# Reshaping an antibody interface against an Mrr-like domain

The starting design was an antibody Fv set against the helices and adjoining strands of a Micrococcaceae target, the restriction system protein Mrr-like N-terminal domain-containing protein. All structures were predicted, and every effect on binding was computed from them rather than measured.

Target: MTNAPDIAQWILDAIHKEKNVYQEAIVPRIAETFGDEWVYTNENGHPAINRDVLKSLRKLRDASVVWNREERCWSVVDAS

Starting design: VH: QVQLVQSGAEVKKTGSSVKVSCKASGYDFDLDVTHWVRQAPGQALEWMGHFNPVLNETKYNDKFKGRVTLTVDRSMSTAYMELSSLRSEDTAMYYCKTWYEGNAYWGQGTMVTVSS VL: DIVMTQSPDSLAVSLGERATINCKSSQSLVSSNNGNNYLTWYQQKPGQPPKLLIYWASIRASGVPDRFSGSGSGTDFTLTISSLQAEDVAVYYCQNTLRTPYTFGQGTKVEIK

The predicted pose of the binder on its target:
Amino acid sequence: MTNAPDIAQWILDAIHKEKNVYQEAIVPRIAETFGDEWVYTNENGHPAINRDVLKSLRKLRDASVVWNREERCWSVVDAS
Amino acid sequence: QVQLVQSGAEVKKTGSSVKVSCKASGYDFDLDVTHWVRQAPGQALEWMGHFNPVLNETKYNDKFKGRVTLTVDRSMSTAYMELSSLRSEDTAMYYCKTWYEGNAYWGQGTMVTVSS
Amino acid sequence: DIVMTQSPDSLAVSLGERATINCKSSQSLVSSNNGNNYLTWYQQKPGQPPKLLIYWASIRASGVPDRFSGSGSGTDFTLTISSLQAEDVAVYYCQNTLRTPYTFGQGTKVEIK
Repeated sequence: MTNAPDIAQWILDAIHKEKNVYQEAIVPRIAETFGDEWVYTNENGHPAINRDVLKSLRKLRDASVVWNREERCWSVVDAS
Repeated sequence: QVQLVQSGAEVKKTGSSVKVSCKASGYDFDLDVTHWVRQAPGQALEWMGHFNPVLNETKYNDKFKGRVTLTVDRSMSTAYMELSSLRSEDTAMYYCKTWYEGNAYWGQGTMVTVSS
Repeated sequence: DIVMTQSPDSLAVSLGERATINCKSSQSLVSSNNGNNYLTWYQQKPGQPPKLLIYWASIRASGVPDRFSGSGSGTDFTLTISSLQAEDVAVYYCQNTLRTPYTFGQGTKVEIK
């Protein structure tokens, strides 16, 4: 059964492989891969990810994965 | 950069099979759904099926009545579409397609010509 | 299967003028899970694979010019090219992306008048 931690892990895998992942750009990929119950259009009219998935992603990611609020993008940085 | 590179054109006889390959690069093949779409000359696009590598799920357009088989070789980052019991109306351009970075990426197409 | 019907089959429009393409689905394309309309628009030029223009009825794909817009809901959808350019000469397809089989419309050919 697909659950929020599984999708969060898939997002994390994508971030590590692709190095930069824009939140709005990954939404249609989530819908196609896991189903449309995990995505929605937010109040500003933008593609958005289920909140439980985002919570799980925050718990799973480490210091090598950073969120840029202005660009709405996850990036991989070199760990020190 | 994302690329889908398909195998070359094929000329086949009625009743035989064809297997079209689609090699992916520039993205993780194991993370995204691959679709197959065909287009007969001068005709509309026709969805044939897709393979979901994350859920290990395949769906087919029932129009093809089990003549289509979608497989993958993960070690080669390559998807395959096999169409059996070929008919002249299967003459078409065959495309693979994936969703990536807010856009759809398509292979260049593989022309399959079926003659009696 | 969801049947997708486009109108017109072909359309001749003067440069700089508005082109309007309609797409009607035999069943609602609204997702019961999120309320979005799972209608996709493609552009296809001769000898090329299709190019994504619009998904979820109204969201432009990356790199698609502002003159392309999508609207509509339920079973009735529209692609609008606000000011036709020479490079917009192509065949346009709508596609059901709600449930399999992901059927396409028959296409609308857009030409310069």

Binder residues are marked HC (heavy chain) or LC (light chain), and unmarked residues belong to the target. Numbering is sequential along each chain.

The HC loops covered the helical face from W10 to F34. HC D28 formed a salt bridge with K17, HC H35 hydrogen-bonded to E32, and HC V54 and HC L55 rested against F34. The first LC loop made polar contacts from D36 to T41, while LC W56 lay against V27, V39 and P47. Each step applied swaps to the incumbent, the best design so far, and was compared with it.

## 1. HC position 32

The first swap, D to H at position 32 of the HC, improved predicted binding. The aspartate had formed a salt bridge with R29 but sat close to the like charge of E18. Histidine hydrogen-bonded to both and packed against R29, plausibly relieving repulsion while filling the site with a flat ring.

HC L31 also gained contact with K17 and a backbone hydrogen bond to R29, while HC Y100 left R29 and HC G102 lost its backbone bond to A25. This design became the incumbent.

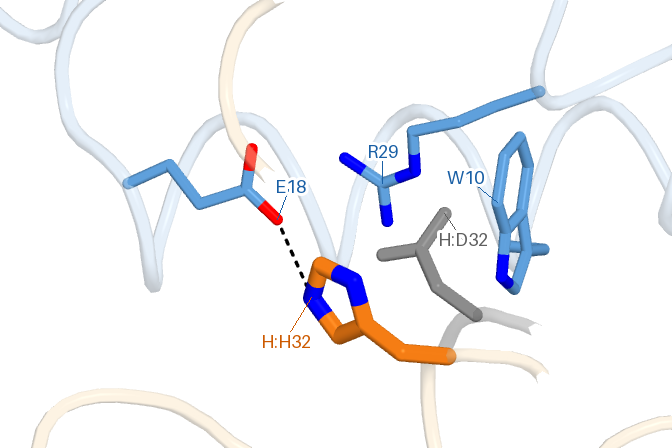
D to H at HC position 32 is shown with W10, E18 and R29, with the old side chain gray, the new one orange and target residues blue. In every panel, a dashed line is a polar contact in that particular model; a bond that most other predictions lack is treated as absent in the text.

## 2. HC position 32 and LC position 31

With H to L at position 32 of the HC and S to K at position 31 of the LC, the modelled interaction got much weaker. Leucine still touched R29 but could not make histidine's hydrogen bonds, and HC L31 lost its bond to R29. Lysine replaced serine's hydrogen bond to D36 with a salt bridge, yet LC N33 lost its hold on D36. Either disturbance could have contributed, and neither swap was kept.

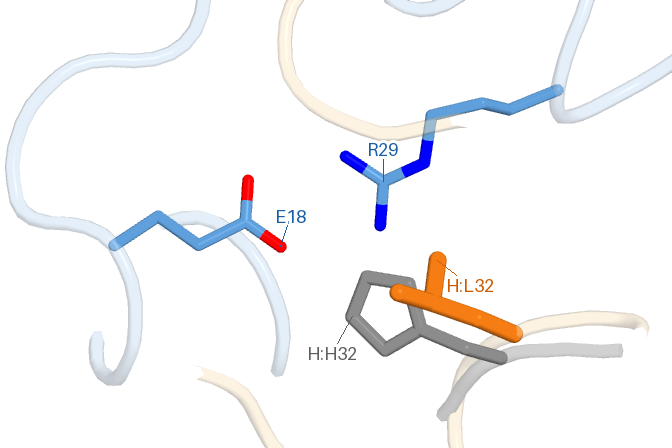
H to L at HC position 32 appears beside target E18 and R29.

## 3. HC position 32 and LC position 33

Pairing H to A at position 32 of the HC with N to H at position 33 of the LC reduced predicted binding. Alanine made no lasting contact, and HC L31 lost its contacts with K17 and R29. The LC histidine reproduced asparagine's contacts with D36 and E37, so the emptied HC site seemed the likelier cause. The incumbent stayed.

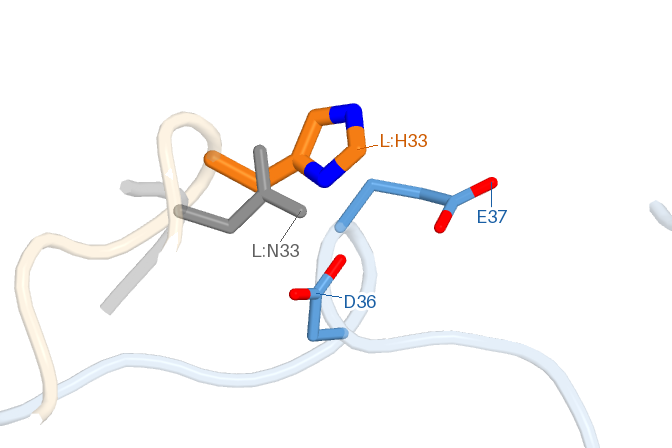
N to H at LC position 33 is drawn with target D36 and E37.

## 4. HC positions 32, 99, 100 and 101

This step combined HC swaps of H to F at position 32, W to F at position 99, Y to F at position 100 and E to Q at position 101. Predicted binding was essentially unchanged.

HC F32 lay against R29 without hydrogen bonds. HC F99 touched P28, whereas the incumbent's tryptophan had touched R29 and bonded to E32. HC F100 stayed on E18, and HC Q101 gained a bond to the N20 backbone. Gains may have offset losses, or another ring may partly substitute for histidine. None was carried forward.

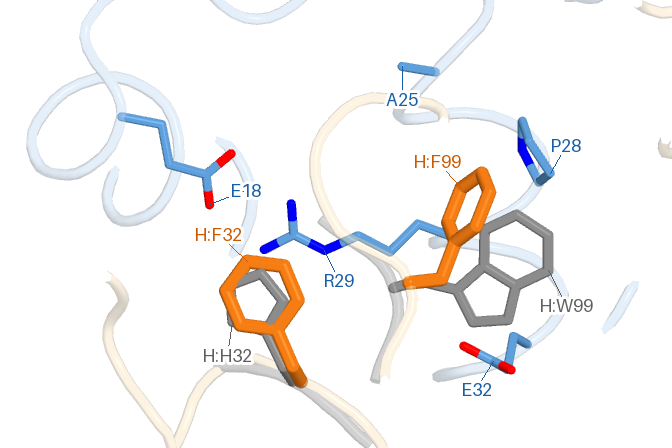
W to F at HC position 99 and H to F at HC position 32 are shown with target E18, A25, P28, R29 and E32.

## 5. HC position 104 and LC position 36

After A to R at position 104 of the HC and N to S at position 36 of the LC, the modelled interaction got stronger. Alanine had made no steady contact, whereas arginine reached E32 to form a salt bridge. Serine kept asparagine's hydrogen bond to T41 with a smaller side chain. This step could not apportion the credit, and both swaps entered the incumbent.

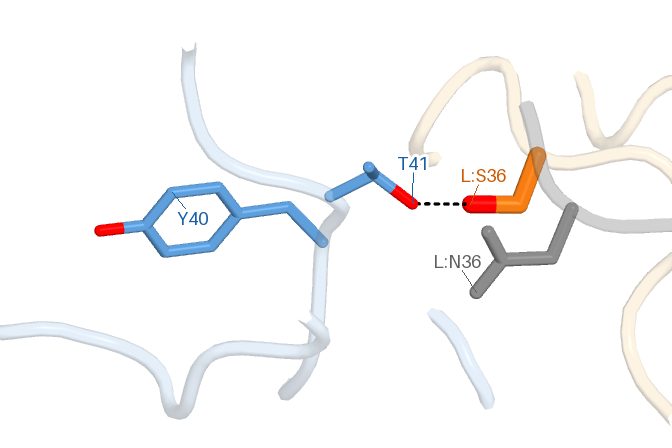
N to S at LC position 36 appears with target Y40 and T41.

## 6. HC position 52 and LC position 31

Swapping N to Q at position 52 of the HC and S to R at position 31 of the LC sharply reduced predicted binding. The original residues had hydrogen-bonded to the T33 backbone and to D36, respectively. The variant could not be placed reliably, so its contacts were unknown. Longer side chains may have fitted these close polar sites poorly. Both swaps were dropped.

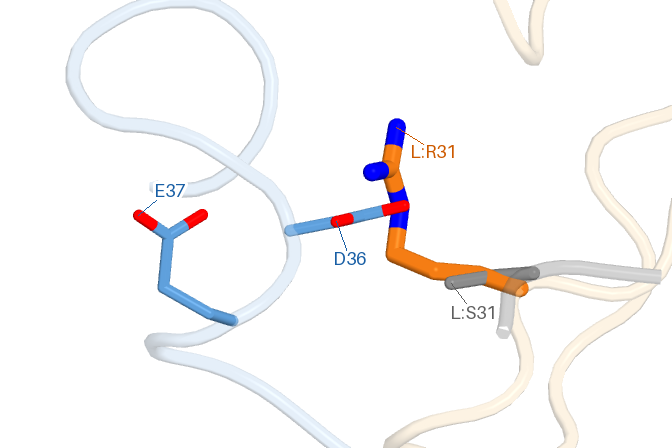
S to R at LC position 31 is shown near target D36 and E37, with the variant laid onto the earlier design's pose.

## 7. HC positions 33 and 101

In the HC, V to T at position 33 and E to T at position 101 made the modelled interaction weaker. Valine had packed against E32 and T33, but threonine kept only E32, which HC H35 now also leaned on. HC position 101 remained at the fringe of the interface. Losing nonpolar contact with T33 was one possible cause, and the incumbent stood.

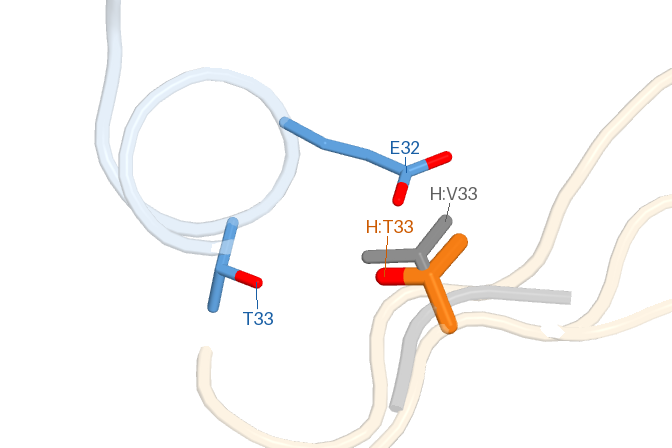
V to T at HC position 33 is drawn beside target E32 and T33.

## 8. LC position 32

A lone swap, S to K at position 32 of the LC, left predicted binding about the same. Neither side chain engaged the target steadily, suggesting that a positive charge offered little without a partner within reach. The incumbent was retained.

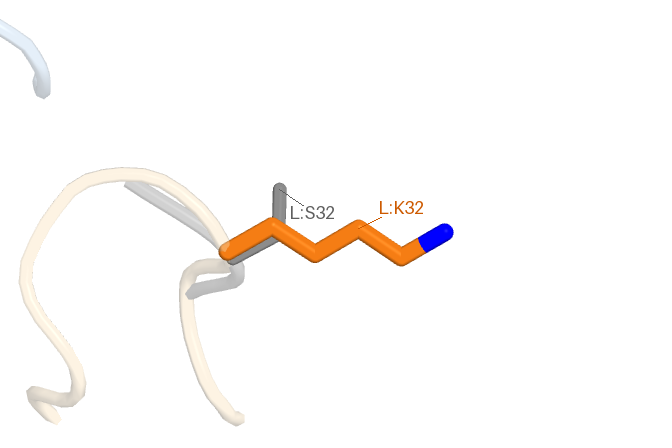
S to K at LC position 32 is shown, with no target residue close enough to draw.

## 9. HC position 31 and LC position 55

With L to Y at position 31 of the HC and Y to A at position 55 of the LC, predicted binding fell steeply. The HC tyrosine packed against W10, D13 and K17, but the backbone hydrogen bonds that leucine had made to W10 and R29 disappeared. In the LC framework, alanine removed the ring that had covered P28. A shifted HC loop, the uncovered proline or both could explain the loss. The pair was discarded.

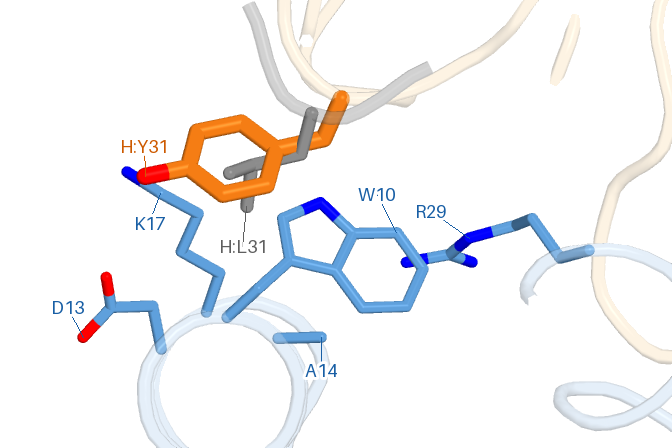
L to Y at HC position 31 appears among target W10, D13, A14, K17 and R29.

## 10. HC positions 101 and 102, LC positions 32 and 35

The HC received E to G at position 101 and G to F at position 102, and the LC received S to K at position 32 and G to R at position 35. The modelled interaction got stronger.

HC G102 had only grazed A25, whereas phenylalanine spread across Y22, E24 and A25. HC position 101 stayed marginal, neither LC position made steady contact before or after, and HC H35 gained packing against E32. Burying surface under the new ring was a plausible explanation, though it was not isolated, and the more positive charge might also have suited this acidic surface. All these swaps joined the incumbent.

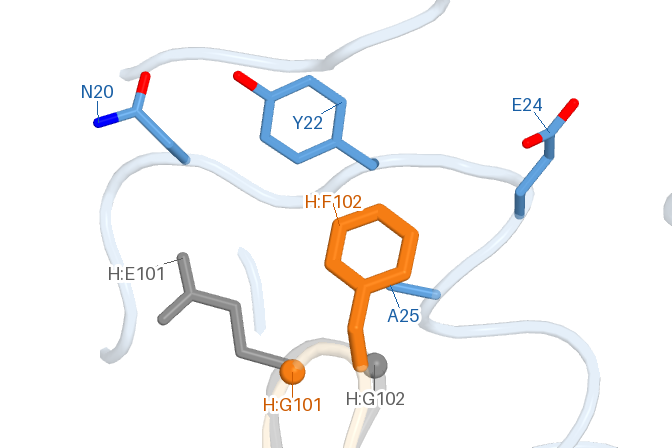
G to F at HC position 102 and E to G at HC position 101 are shown with target N20, Y22, E24 and A25.

## 11. HC position 104 and LC position 34

Combining R to T at position 104 of the HC with N to S at position 34 of the LC left the modelled interaction much as it was. The E32 salt bridge vanished. Asparagine had bonded to the backbone of D36 and V39, while serine bonded to D36 and, through its own backbone, to T41, still touching V39 and Y40. LC Y38 gained a bond to D36. Either these changes compensated or the bridge mattered little. Neither swap was adopted.

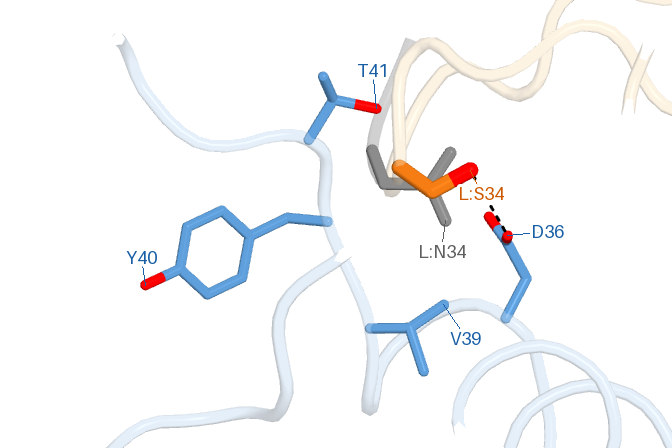
N to S at LC position 34 is drawn with target D36, V39, Y40 and T41.

## 12. HC positions 31, 55 and 102, LC position 34

HC swaps of L to V at position 31, L to T at position 55 and F to L at position 102 came with N to Y at position 34 of the LC. Predicted binding was greatly reduced. The replaced residues had contacted widely spread sites, including K17, F34, Y22 and V39, respectively. No dependable pose emerged, so contacts could not identify the cause, and the incumbent remained.

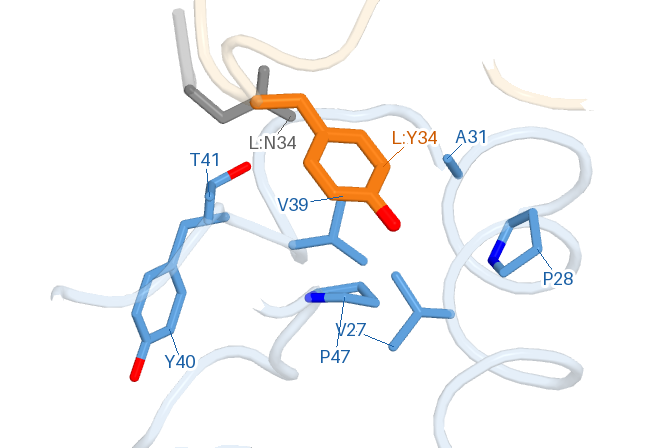
N to Y at LC position 34 appears with target residues including V39, Y40, T41 and P47.

## 13. HC position 104

On its own, R to G at position 104 of the HC left predicted binding roughly unchanged. Glycine lost the E32 salt bridge and made no steady contact in its place. The bridge therefore looked dispensable, hinting that LC S36 had contributed in step 5. The incumbent kept arginine.

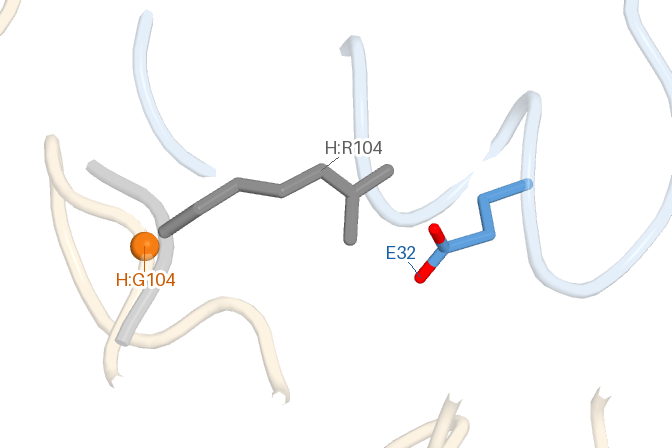
R to G at HC position 104 is shown beside target E32.

## 14. HC position 104

Following R to H at position 104 of the HC, the modelled interaction held about level. Histidine did not engage the target, so the salt bridge went, as did HC H35's packing against E32. The cost of stripping water from paired charges may have cancelled much of the bridge's attraction. Arginine stayed.

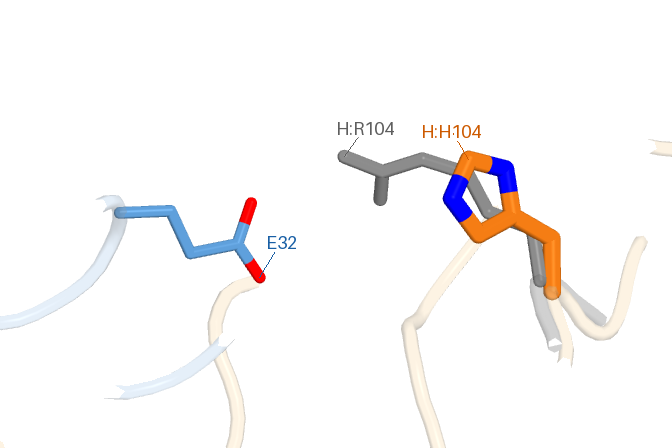
R to H at HC position 104 is drawn with target E32.

## 15. HC position 102 and LC position 31

Together, F to I at position 102 of the HC and S to F at position 31 of the LC made the modelled interaction far weaker. Isoleucine left Y22 and E24 and merely brushed A25. The LC phenylalanine touched V39 but gave up the hydrogen bond to D36. HC H32, HC V33 and HC H35 also lost packing against R29, T33 and E32, respectively, suggesting that the binder had shifted. Neither swap was kept.

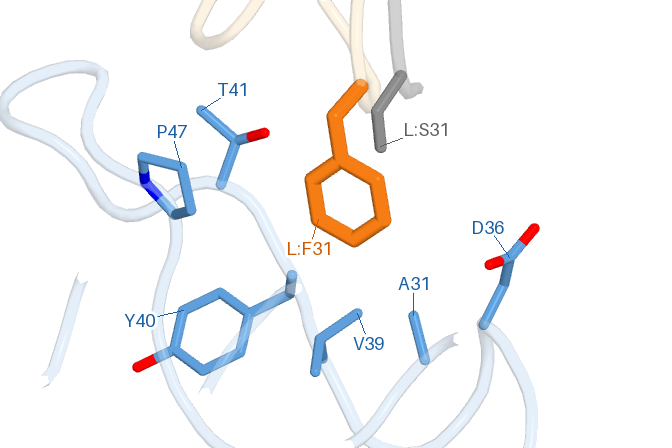
S to F at LC position 31 is shown with target A31, D36, V39, Y40, T41 and P47, with the old binder laid onto the new pose.

## The final design

The incumbent from step 10 was the best overall, with a confidently modelled interface and predicted binding far better than at the start. It carried the new residues HC H32, HC G101, HC F102, HC R104, LC K32, LC R35 and LC S36.

Final design: VH: QVQLVQSGAEVKKTGSSVKVSCKASGYDFDLHVTHWVRQAPGQALEWMGHFNPVLNETKYNDKFKGRVTLTVDRSMSTAYMELSSLRSEDTAMYYCKTWYGFNRYWGQGTMVTVSS VL: DIVMTQSPDSLAVSLGERATINCKSSQSLVSKNNRSNYLTWYQQKPGQPPKLLIYWASIRASGVPDRFSGSGSGTDFTLTISSLQAEDVAVYYCQNTLRTPYTFGQGTKVEIK

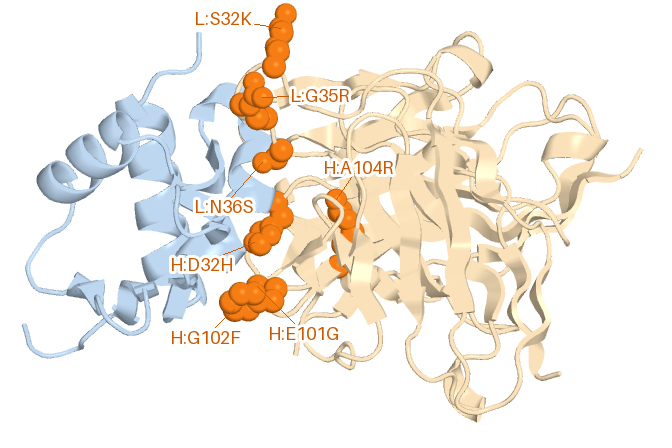
The final complex is shown with the target pale blue, the binder pale orange and side chains that differ from the start as orange spheres.

## What this target wants from a binder

Between E18 and R29, the predictions favored histidine over an acid at HC position 32, the only gain traced to a single swap. Combined swaps suggested a preference for an aromatic ring at HC position 102 over Y22, E24 and A25, aliphatic side chains at HC positions 31 and 33, and LC Y55 on P28. Along D36 to T41, the favored designs used short hydrogen-bonding residues at LC positions 31, 33, 34 and 36.

The modelled interface also retained polar contacts from HC D28, HC H35 and HC N52 and hydrophobic packing from HC V54, HC L55 and LC W56, though none was tested alone. HC position 104 and LC position 32 were tolerant, and positive charge at either showed no clear predicted benefit by itself.

The predictions argued against bulk at LC position 31, where lysine, arginine and phenylalanine each accompanied a large loss, although always alongside another swap. With the same caveat, they disfavored leucine or alanine at HC position 32, replacing HC L31, and trading the ring of HC F102 for a branched side chain.